Designing a nanobody against a Streptomyces SRPBCC domain-containing protein

The surface this nanobody covers is made of helices, strands and loops, with aromatic side chains, prolines and glutamates among them. It belongs to an SRPBCC domain-containing protein from Streptomyces, of which the sequence here may be a single domain. All structures and effects below are computed predictions of the interface, not measurements.

Target sequence: MPEDTLQPHGFTVHRTYPATTQEVFDAFLAVYGPQPEEWVLESQLDLRPGGRWWLRFAPPGVEPFTEDRRLTVVDPPGLLRYTARIDAPGNPAYETDVTLELTATPDGQTRLALTQTGFPDSELARIFEENWPGVLELAAQRLA

Starting nanobody: EVQLVESGGGLVQAGGSLRLSCVASGILLLTRVMAWYRQPPGNERDWVATIFLAWKSYADSVKGRFTVSRDNAKNTLYLQMNSLEPEDTATYYCWDRRTNIWGQGTLVTVSS

Here is the predicted structure of the unmutated complex.
Amino acid sequence: MPEDTLQPHGFTVHRTYPATTQEVFDAFLAVYGPQPEEWVLESQLDLRPGGRWWLRFAPPGVEPFTEDRRLTVVDPPGLLRYTARIDAPGNPAYETDVTLELTATPDGQTRLALTQTGFPDSELARIFEENWPGVLELAAQRLA
Amino acid sequence: EVQLVESGGGLVQAGGSLRLSCVASGILLLTRVMAWYRQPPGNERDWVATIFLAWKSYADSVKGRFTVSRDNAKNTLYLQMNSLEPEDTATYYCWDRRTNIWGQGTLVTVSS
Repeated sequence: MPEDTLQPHGFTVHRTYPATTQEVFDAFLAVYGPQPEEWVLESQLDLRPGGRWWLRFAPPGVEPFTEDRRLTVVDPPGLLRYTARIDAPGNPAYETDVTLELTATPDGQTRLALTQTGFPDSELARIFEENWPGVLELAAQRLA
Repeated sequence: EVQLVESGGGLVQAGGSLRLSCVASGILLLTRVMAWYRQPPGNERDWVATIFLAWKSYADSVKGRFTVSRDNAKNTLYLQMNSLEPEDTATYYCWDRRTNIWGQGTLVTVSS
């Protein structure tokens, strides 16, 4: 039991986009719009501090799971923070913290840093860290 | 244009292993729903495995024996096949769901 609480796990991923910070912010939100033929079955977003962002996912061949997000900071276009409670078959539900930071570069691009922390173990953190590059590429495809 | 090219098939004894490759051009595999299918002689194509982002799924008949994976730097999809059985004999295809494009296939023959 004490070993389970030694340290929370987390990561930061980075991506640069050839777009403004506002465009990237909007694309990040749009990736989680409803896409029932792909992976996002339901998405309900109240984009304000204290608002809820409830998501139900069903990636191909995966049992549906939910992410119940509570927005703690909403400062577009440069900052979004939320808690994310993940409830998936086979695991006790757990809660993480996500911070999205967008910074304009001198050449007119946007540097994204996404930090997620609070995972109960390193394997769960690794799963999310492996998924983020693809999610961020989906955002890039919406900007093109 | 999108092209998918499978390789790595061959003749192998039951209990053996093979790794199939599918090299993609014209798309980035990282964001695609990609799948492996197989067509046993004289039969329809059967689903084997799917990969999307880091999520993977498998047909019951291959769970625990086959692993799908992707090398993003090489834009290549893999199917690692272990503990092969004669019933695994088939032509194996990779498939991009968005374009509905198939590769030409690679033949796997498992001898008893």

Numbering runs sequentially along each chain, with no antibody scheme. Substitutions are always in the binder, and the residues they touch are the target's. Each variant is built on, and compared with, the best design so far.

How would V33->T with L53->F change the binder's engagement with the target? V33 in CDR1 rests on the target's P60, and L53 in CDR2 touches only G134.

Prediction: Engagement strengthens, and both substitutions are kept. T33 stays on P60, while F53 reaches W39, G134, V135 and L138. The ring probably fills this hydrophobic patch better than leucine, though T33 may also contribute.

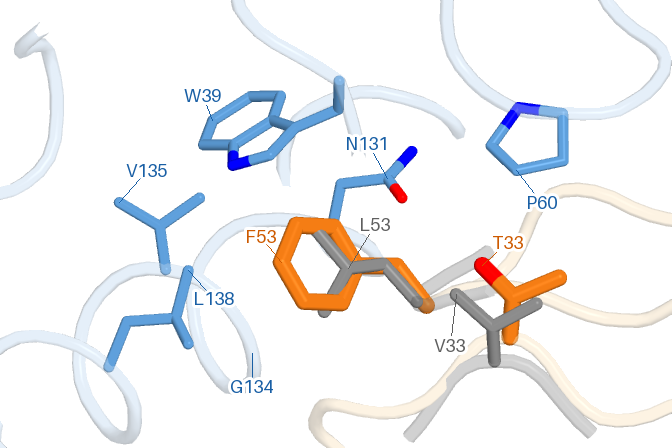
V33->T and L53->F beside target W39, P60, V135 and L138, with old side chains gray, new ones orange and target residues blue. These views use one predicted model apiece and draw its polar contacts as dashes; the text follows the consensus of the predictions, so the two can differ.

Is R97->G with R98->Y a neutral change for binding? In CDR3, R97 hydrogen-bonds to the backbone of the target's E37, and R98 forms a salt bridge with E38.

Prediction: No, it is highly detrimental, and the pair is dropped. The model finds no reliable placement for the binder. Removing two positive charges beside an acidic loop is a plausible cause.

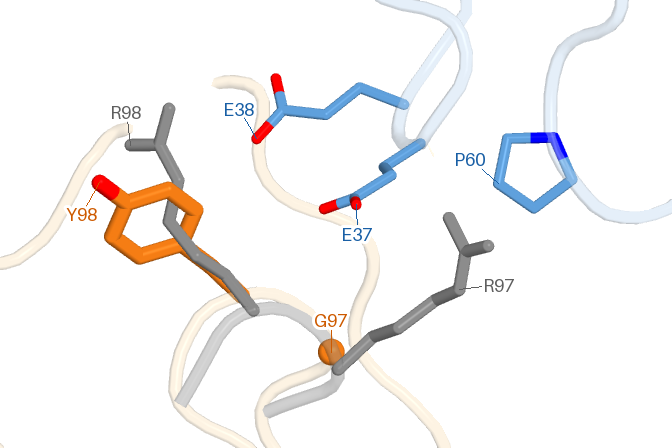
R97->G and R98->Y, laid onto the earlier design's pose, near target E37, E38 and P60.

Would you expect S57->Y to destabilise the complex? The binder's S57, in CDR2, touches the target's G61.

Prediction: No, the complex is likely stabilised, and the tyrosine stays. Y57 lies against V62, probably offering more nonpolar surface than serine can. The binder's W47 also meets G61 and its T50 hydrogen-bonds to the P60 backbone, although T31 loses its hold on the target's Q141.

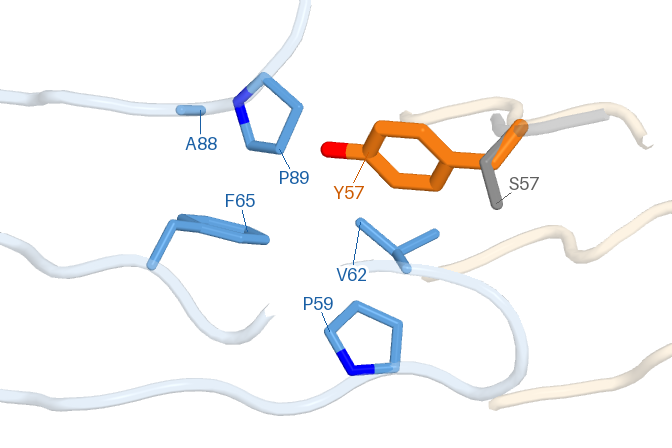
S57->Y, with the old binder laid onto the new pose, near target P59, V62 and P89.

True or false: W55->F with K56->I strengthens binding. At this stage W55 in CDR2 sits against the target's L124, I127 and F128, while K56 has no lasting contact.

Prediction: True, binding improves, and both are carried forward. F55 touches I127, F128 and N131, and the binder's A54 gains contact with N131. The smaller ring may settle more easily against this helix. I56 still has no consistent partner, but an indirect effect cannot be excluded.

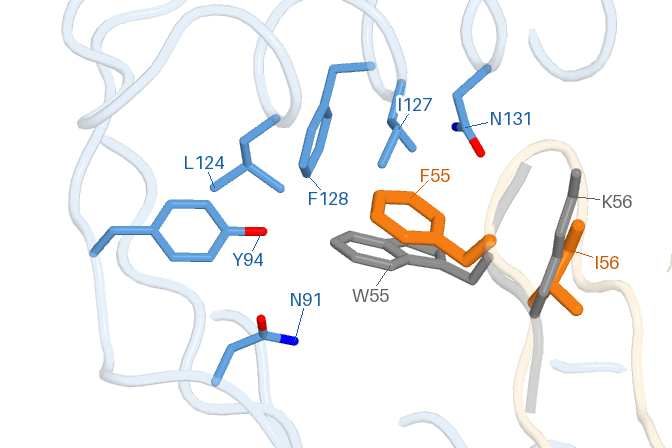
W55->F and K56->I near target L124, I127, F128 and N131.

Does T50->W leave binding unchanged? T50 in CDR2 hydrogen-bonds to the backbone of the target's P60.

Prediction: No, binding drops sharply, so threonine remains. W50 only grazes P60 and V62, and the binder's W47 loses contact with P60. The bulky ring gives up the hydrogen bond and apparently finds little packing in return.

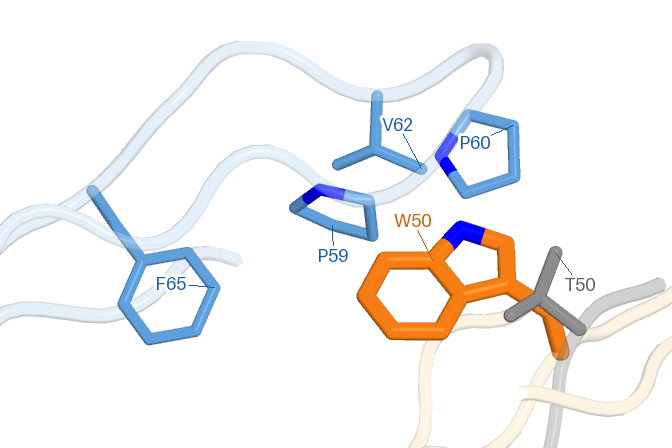
T50->W near target P59, P60 and V62.

How would T33->H change engagement with the target? T33 rests on the target's P60.

Prediction: Engagement weakens greatly, and histidine is set aside. H33 hydrogen-bonds to E38 and touches W39, but leaves P60, while the binder's F53 loses W39, N131 and G134. New hydrogen bonds seem a poor trade when a larger side chain disturbs the packing nearby.

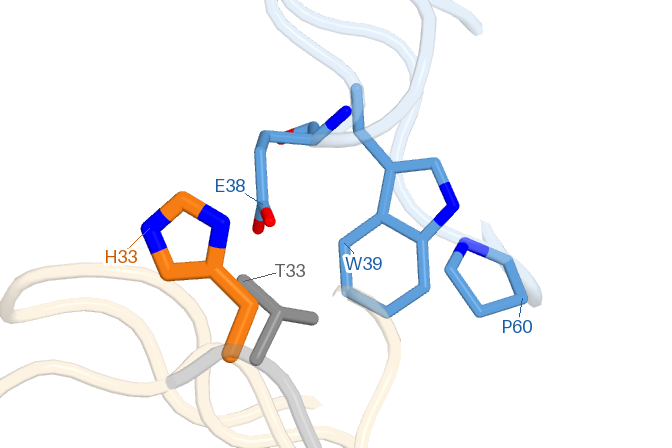
T33->H near target E38, W39 and P60.

Is T31->M with F53->L neutral for binding? T31 in CDR1 touches the target's E137 and L138, and F53 spans W39, N131, G134, V135 and L138.

Prediction: No, it is very harmful, and neither is kept. M31 retains only L138, and L53 only N131. Thinner coverage of the helix probably explains the loss, but the blame cannot be divided between them.

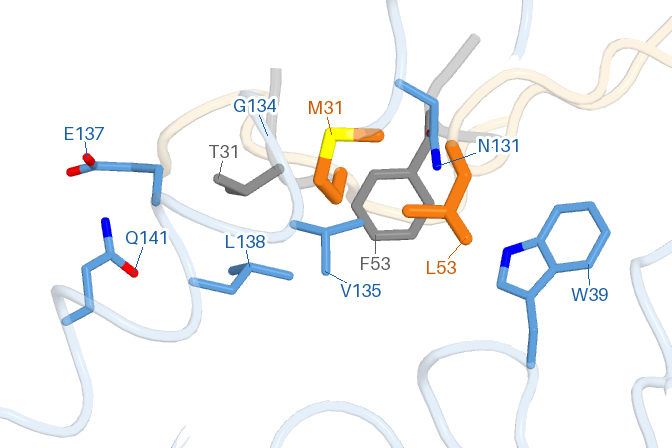
T31->M and F53->L near target W39, N131, E137 and L138.

Would you expect R97->Y to destabilise the complex? R97 now lies against the target's E37, E38 and P60 and hydrogen-bonds to the backbones of E38 and A58.

Prediction: Yes, the complex is likely much less stable, so arginine stays. Y97 touches the same three residues but makes neither hydrogen bond. This suggests that the site needs arginine's several donors and positive charge as well as its bulk.

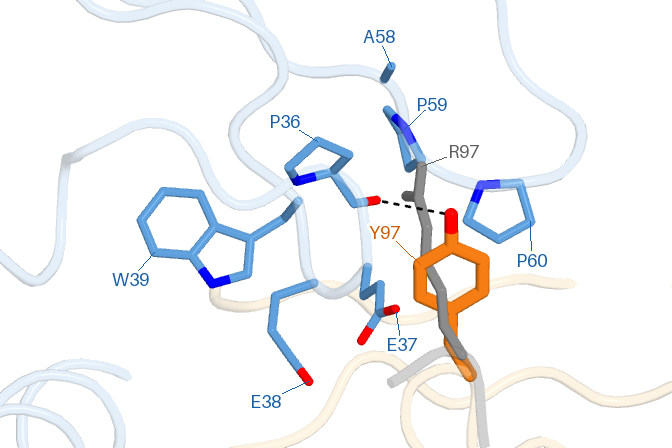
R97->Y near target E37, E38, A58 and P60.

True or false: T50->P with F53->L strengthens binding. T50 bonds to the target's P60 backbone, and F53 covers the patch around W39 and V135.

Prediction: False; binding gets far weaker, and the pair is discarded. The binder shifts position. P50 touches P60 and V62 but cannot donate a hydrogen bond, while L53 keeps W39, V135 and L138 and bonds to N131 through its backbone. The lost bond, the lost ring or both could be responsible.

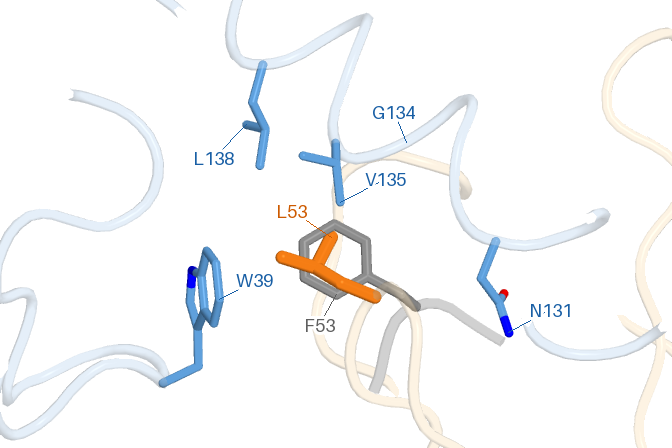
F53->L near target W39, N131, V135 and L138.

Does L30->I with N100->G leave binding unchanged? L30 in CDR1 lies on the target's P133 and G134, while N100 in CDR3 has no persistent contact.

Prediction: No, binding goes up, and both are adopted. I30 touches the same two residues, and G100 has no regular partner, so their own contacts do not explain the gain. A subtle reseating may help: the binder's F52 gains F65, and its F53 gains F128 while giving up G134 and L138.

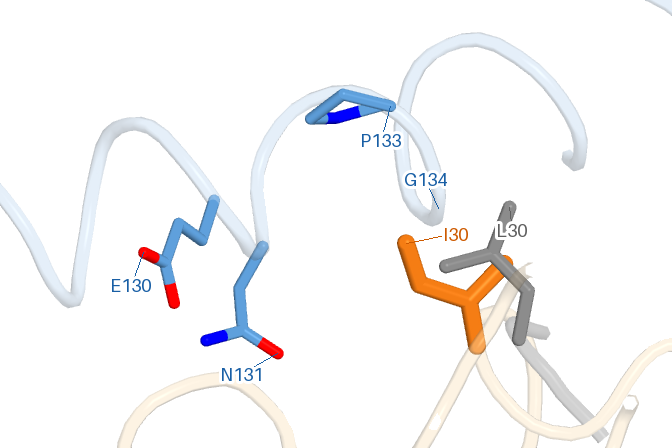
L30->I near target P133 and G134.

How would F53->T with A54->L change engagement? F53 now touches the target's W39, F128, N131, W132 and V135, and A54 touches I127, F128 and N131.

Prediction: Engagement weakens, and the earlier residues remain. T53 holds only W39, while L54 takes over F128, N131, W132 and V135. Leucine may partly replace the missing ring, which would fit a milder loss than in the variants containing F53->L.

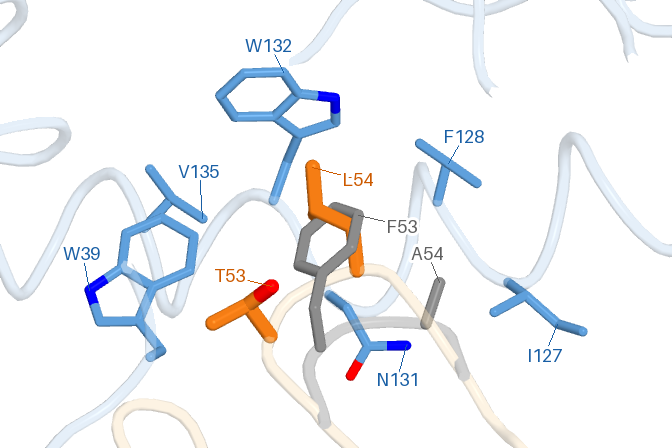
F53->T and A54->L near target W39, F128, W132 and V135.

Is T31->F with F52->Y a neutral change? T31 touches the target's G134, E137 and L138, and F52 in CDR2 nestles among its W39, F57, P59 and F65.

Prediction: No, it is strongly detrimental, and both are rejected. No dependable arrangement of the complex emerges. A ring at 31 could crowd the helix, or a hydroxyl at 52 could sit badly in nonpolar surroundings.

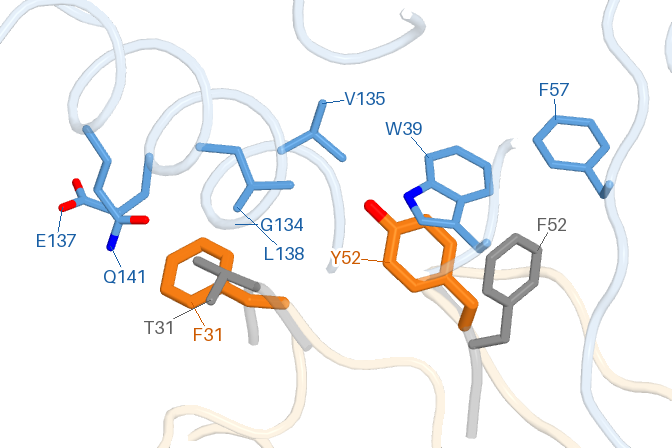
T31->F and F52->Y near target W39, F57, E137 and L138.

Would you expect T33->Y with R98->Q to destabilise the complex? T33 touches the target's P60 and bonds to E38 through backbone, and R98 rests against E38.

Prediction: Yes, the complex is likely destabilised severely, and neither is retained. The model cannot settle on a position for the binder. Crowding at 33 would agree with the histidine result, though losing a positive charge beside E38 may matter too.

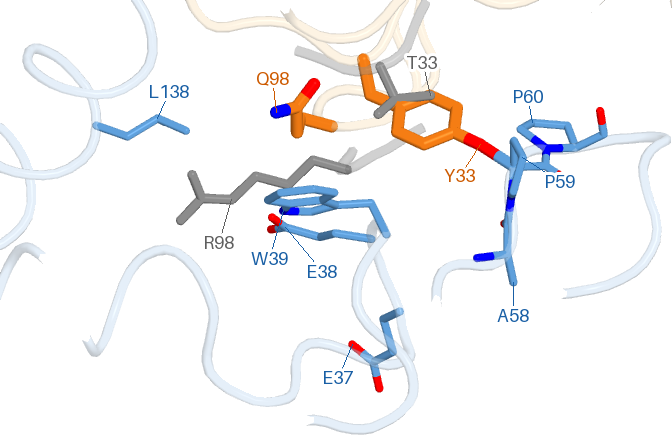
T33->Y and R98->Q near target E37, E38 and P60.

True or false: I30->A with R98->E strengthens binding. I30 covers the target's P133 and G134, and R98 touches E38.

Prediction: False; binding falls steeply, and the pair is abandoned. A30 just brushes G134, E98 brings a negative charge close to E38, and the binder's R97 loses a hydrogen bond to the P36 backbone. Reduced packing and charge repulsion are both plausible causes.

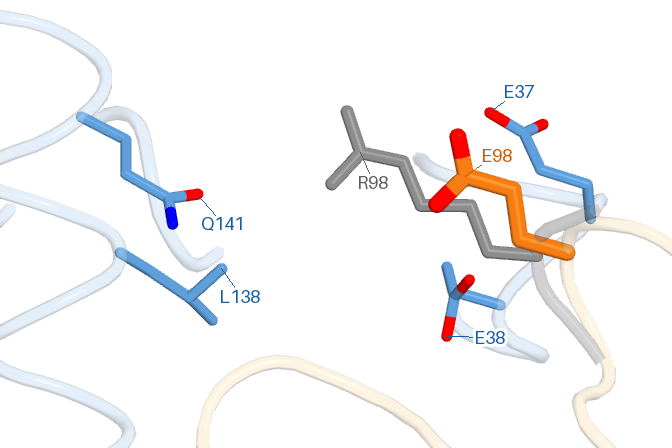
R98->E near target E37 and E38.

Does I30->E leave binding unchanged? I30 sits on the target's P133 and G134.

Prediction: No, binding goes far down, and isoleucine stays. E30 keeps G134 but loses P133 and approaches the like-charged E137. With no second substitution involved, this suggests that a nonpolar side chain suits the site much better than an acid.

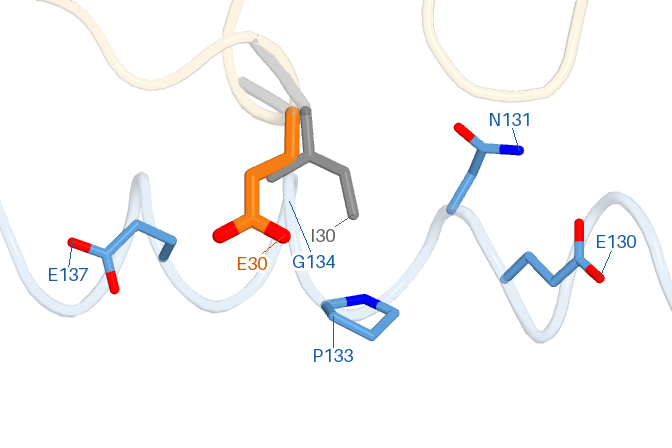
I30->E near target P133, G134 and E137.

How would T33->H with A54->T change engagement? T33 contacts the target's E38 and P60, and A54 lies against I127, F128 and N131.

Prediction: Engagement weakens drastically, and neither is taken up. The binder has no trustworthy modelled position. Histidine at 33 was already damaging alone in an earlier design, so it could account for this, and the effect of T54 remains unknown.

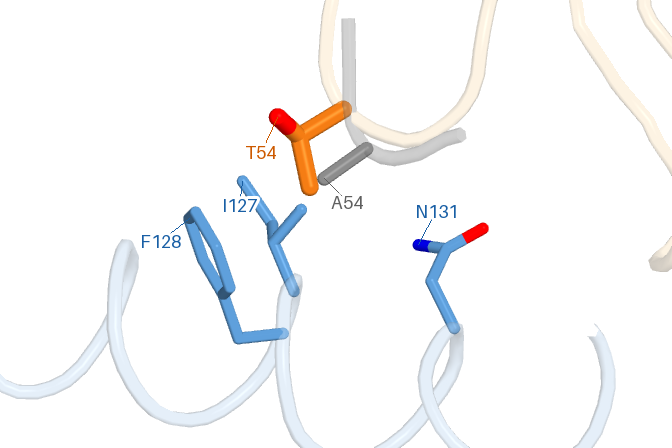
A54->T near target I127, F128 and N131.

The best design overall carries L30->I, V33->T, L53->F, W55->F, K56->I, S57->Y and N100->G. It is predicted to bind far better than the starting nanobody, and its interface is modelled with confidence.

Final nanobody: EVQLVESGGGLVQAGGSLRLSCVASGILLITRTMAWYRQPPGNERDWVATIFFAFIYYADSVKGRFTVSRDNAKNTLYLQMNSLEPEDTATYYCWDRRTGIWGQGTLVTVSS

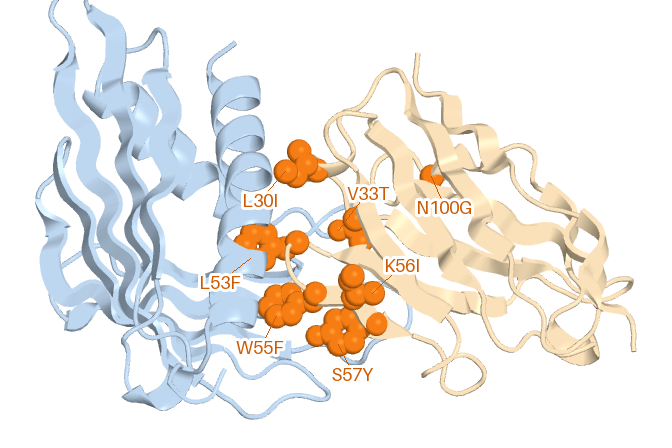
The final complex, with the target pale blue, the binder pale orange and side chains that differ from the start as orange spheres.

The predictions favor an aromatic CDR2 against this target's hydrophobic surface. The binder's F52 meets the target's W39, F57, P59 and F65; F53 lies between W39 and the helix bearing F128 and V135; F55 ends up on I86, A88 and F128; and Y57 covers V62 and P89. Of these, only Y57 is tested alone, although every variant that removes F53 fares worse.

Around the target's P60, the predictions favor small threonines at binder positions 33 and 50, the latter bonding to the target's backbone, as does framework W47. Beside the acidic E37 and E38, they favor arginine at 97 for its hydrogen bonds and probably at 98, which is only ever changed in pairs. Along the helix from P133 to L138, they favor a branched nonpolar side chain at binder position 30 and, less certainly, a compact one at 31.

They argue against bulky rings at binder positions 33 and 50, against acidic side chains near the target's E38 or E137, and against trading the hydrogen bonds of the binder's T50 and R97 for bulk alone.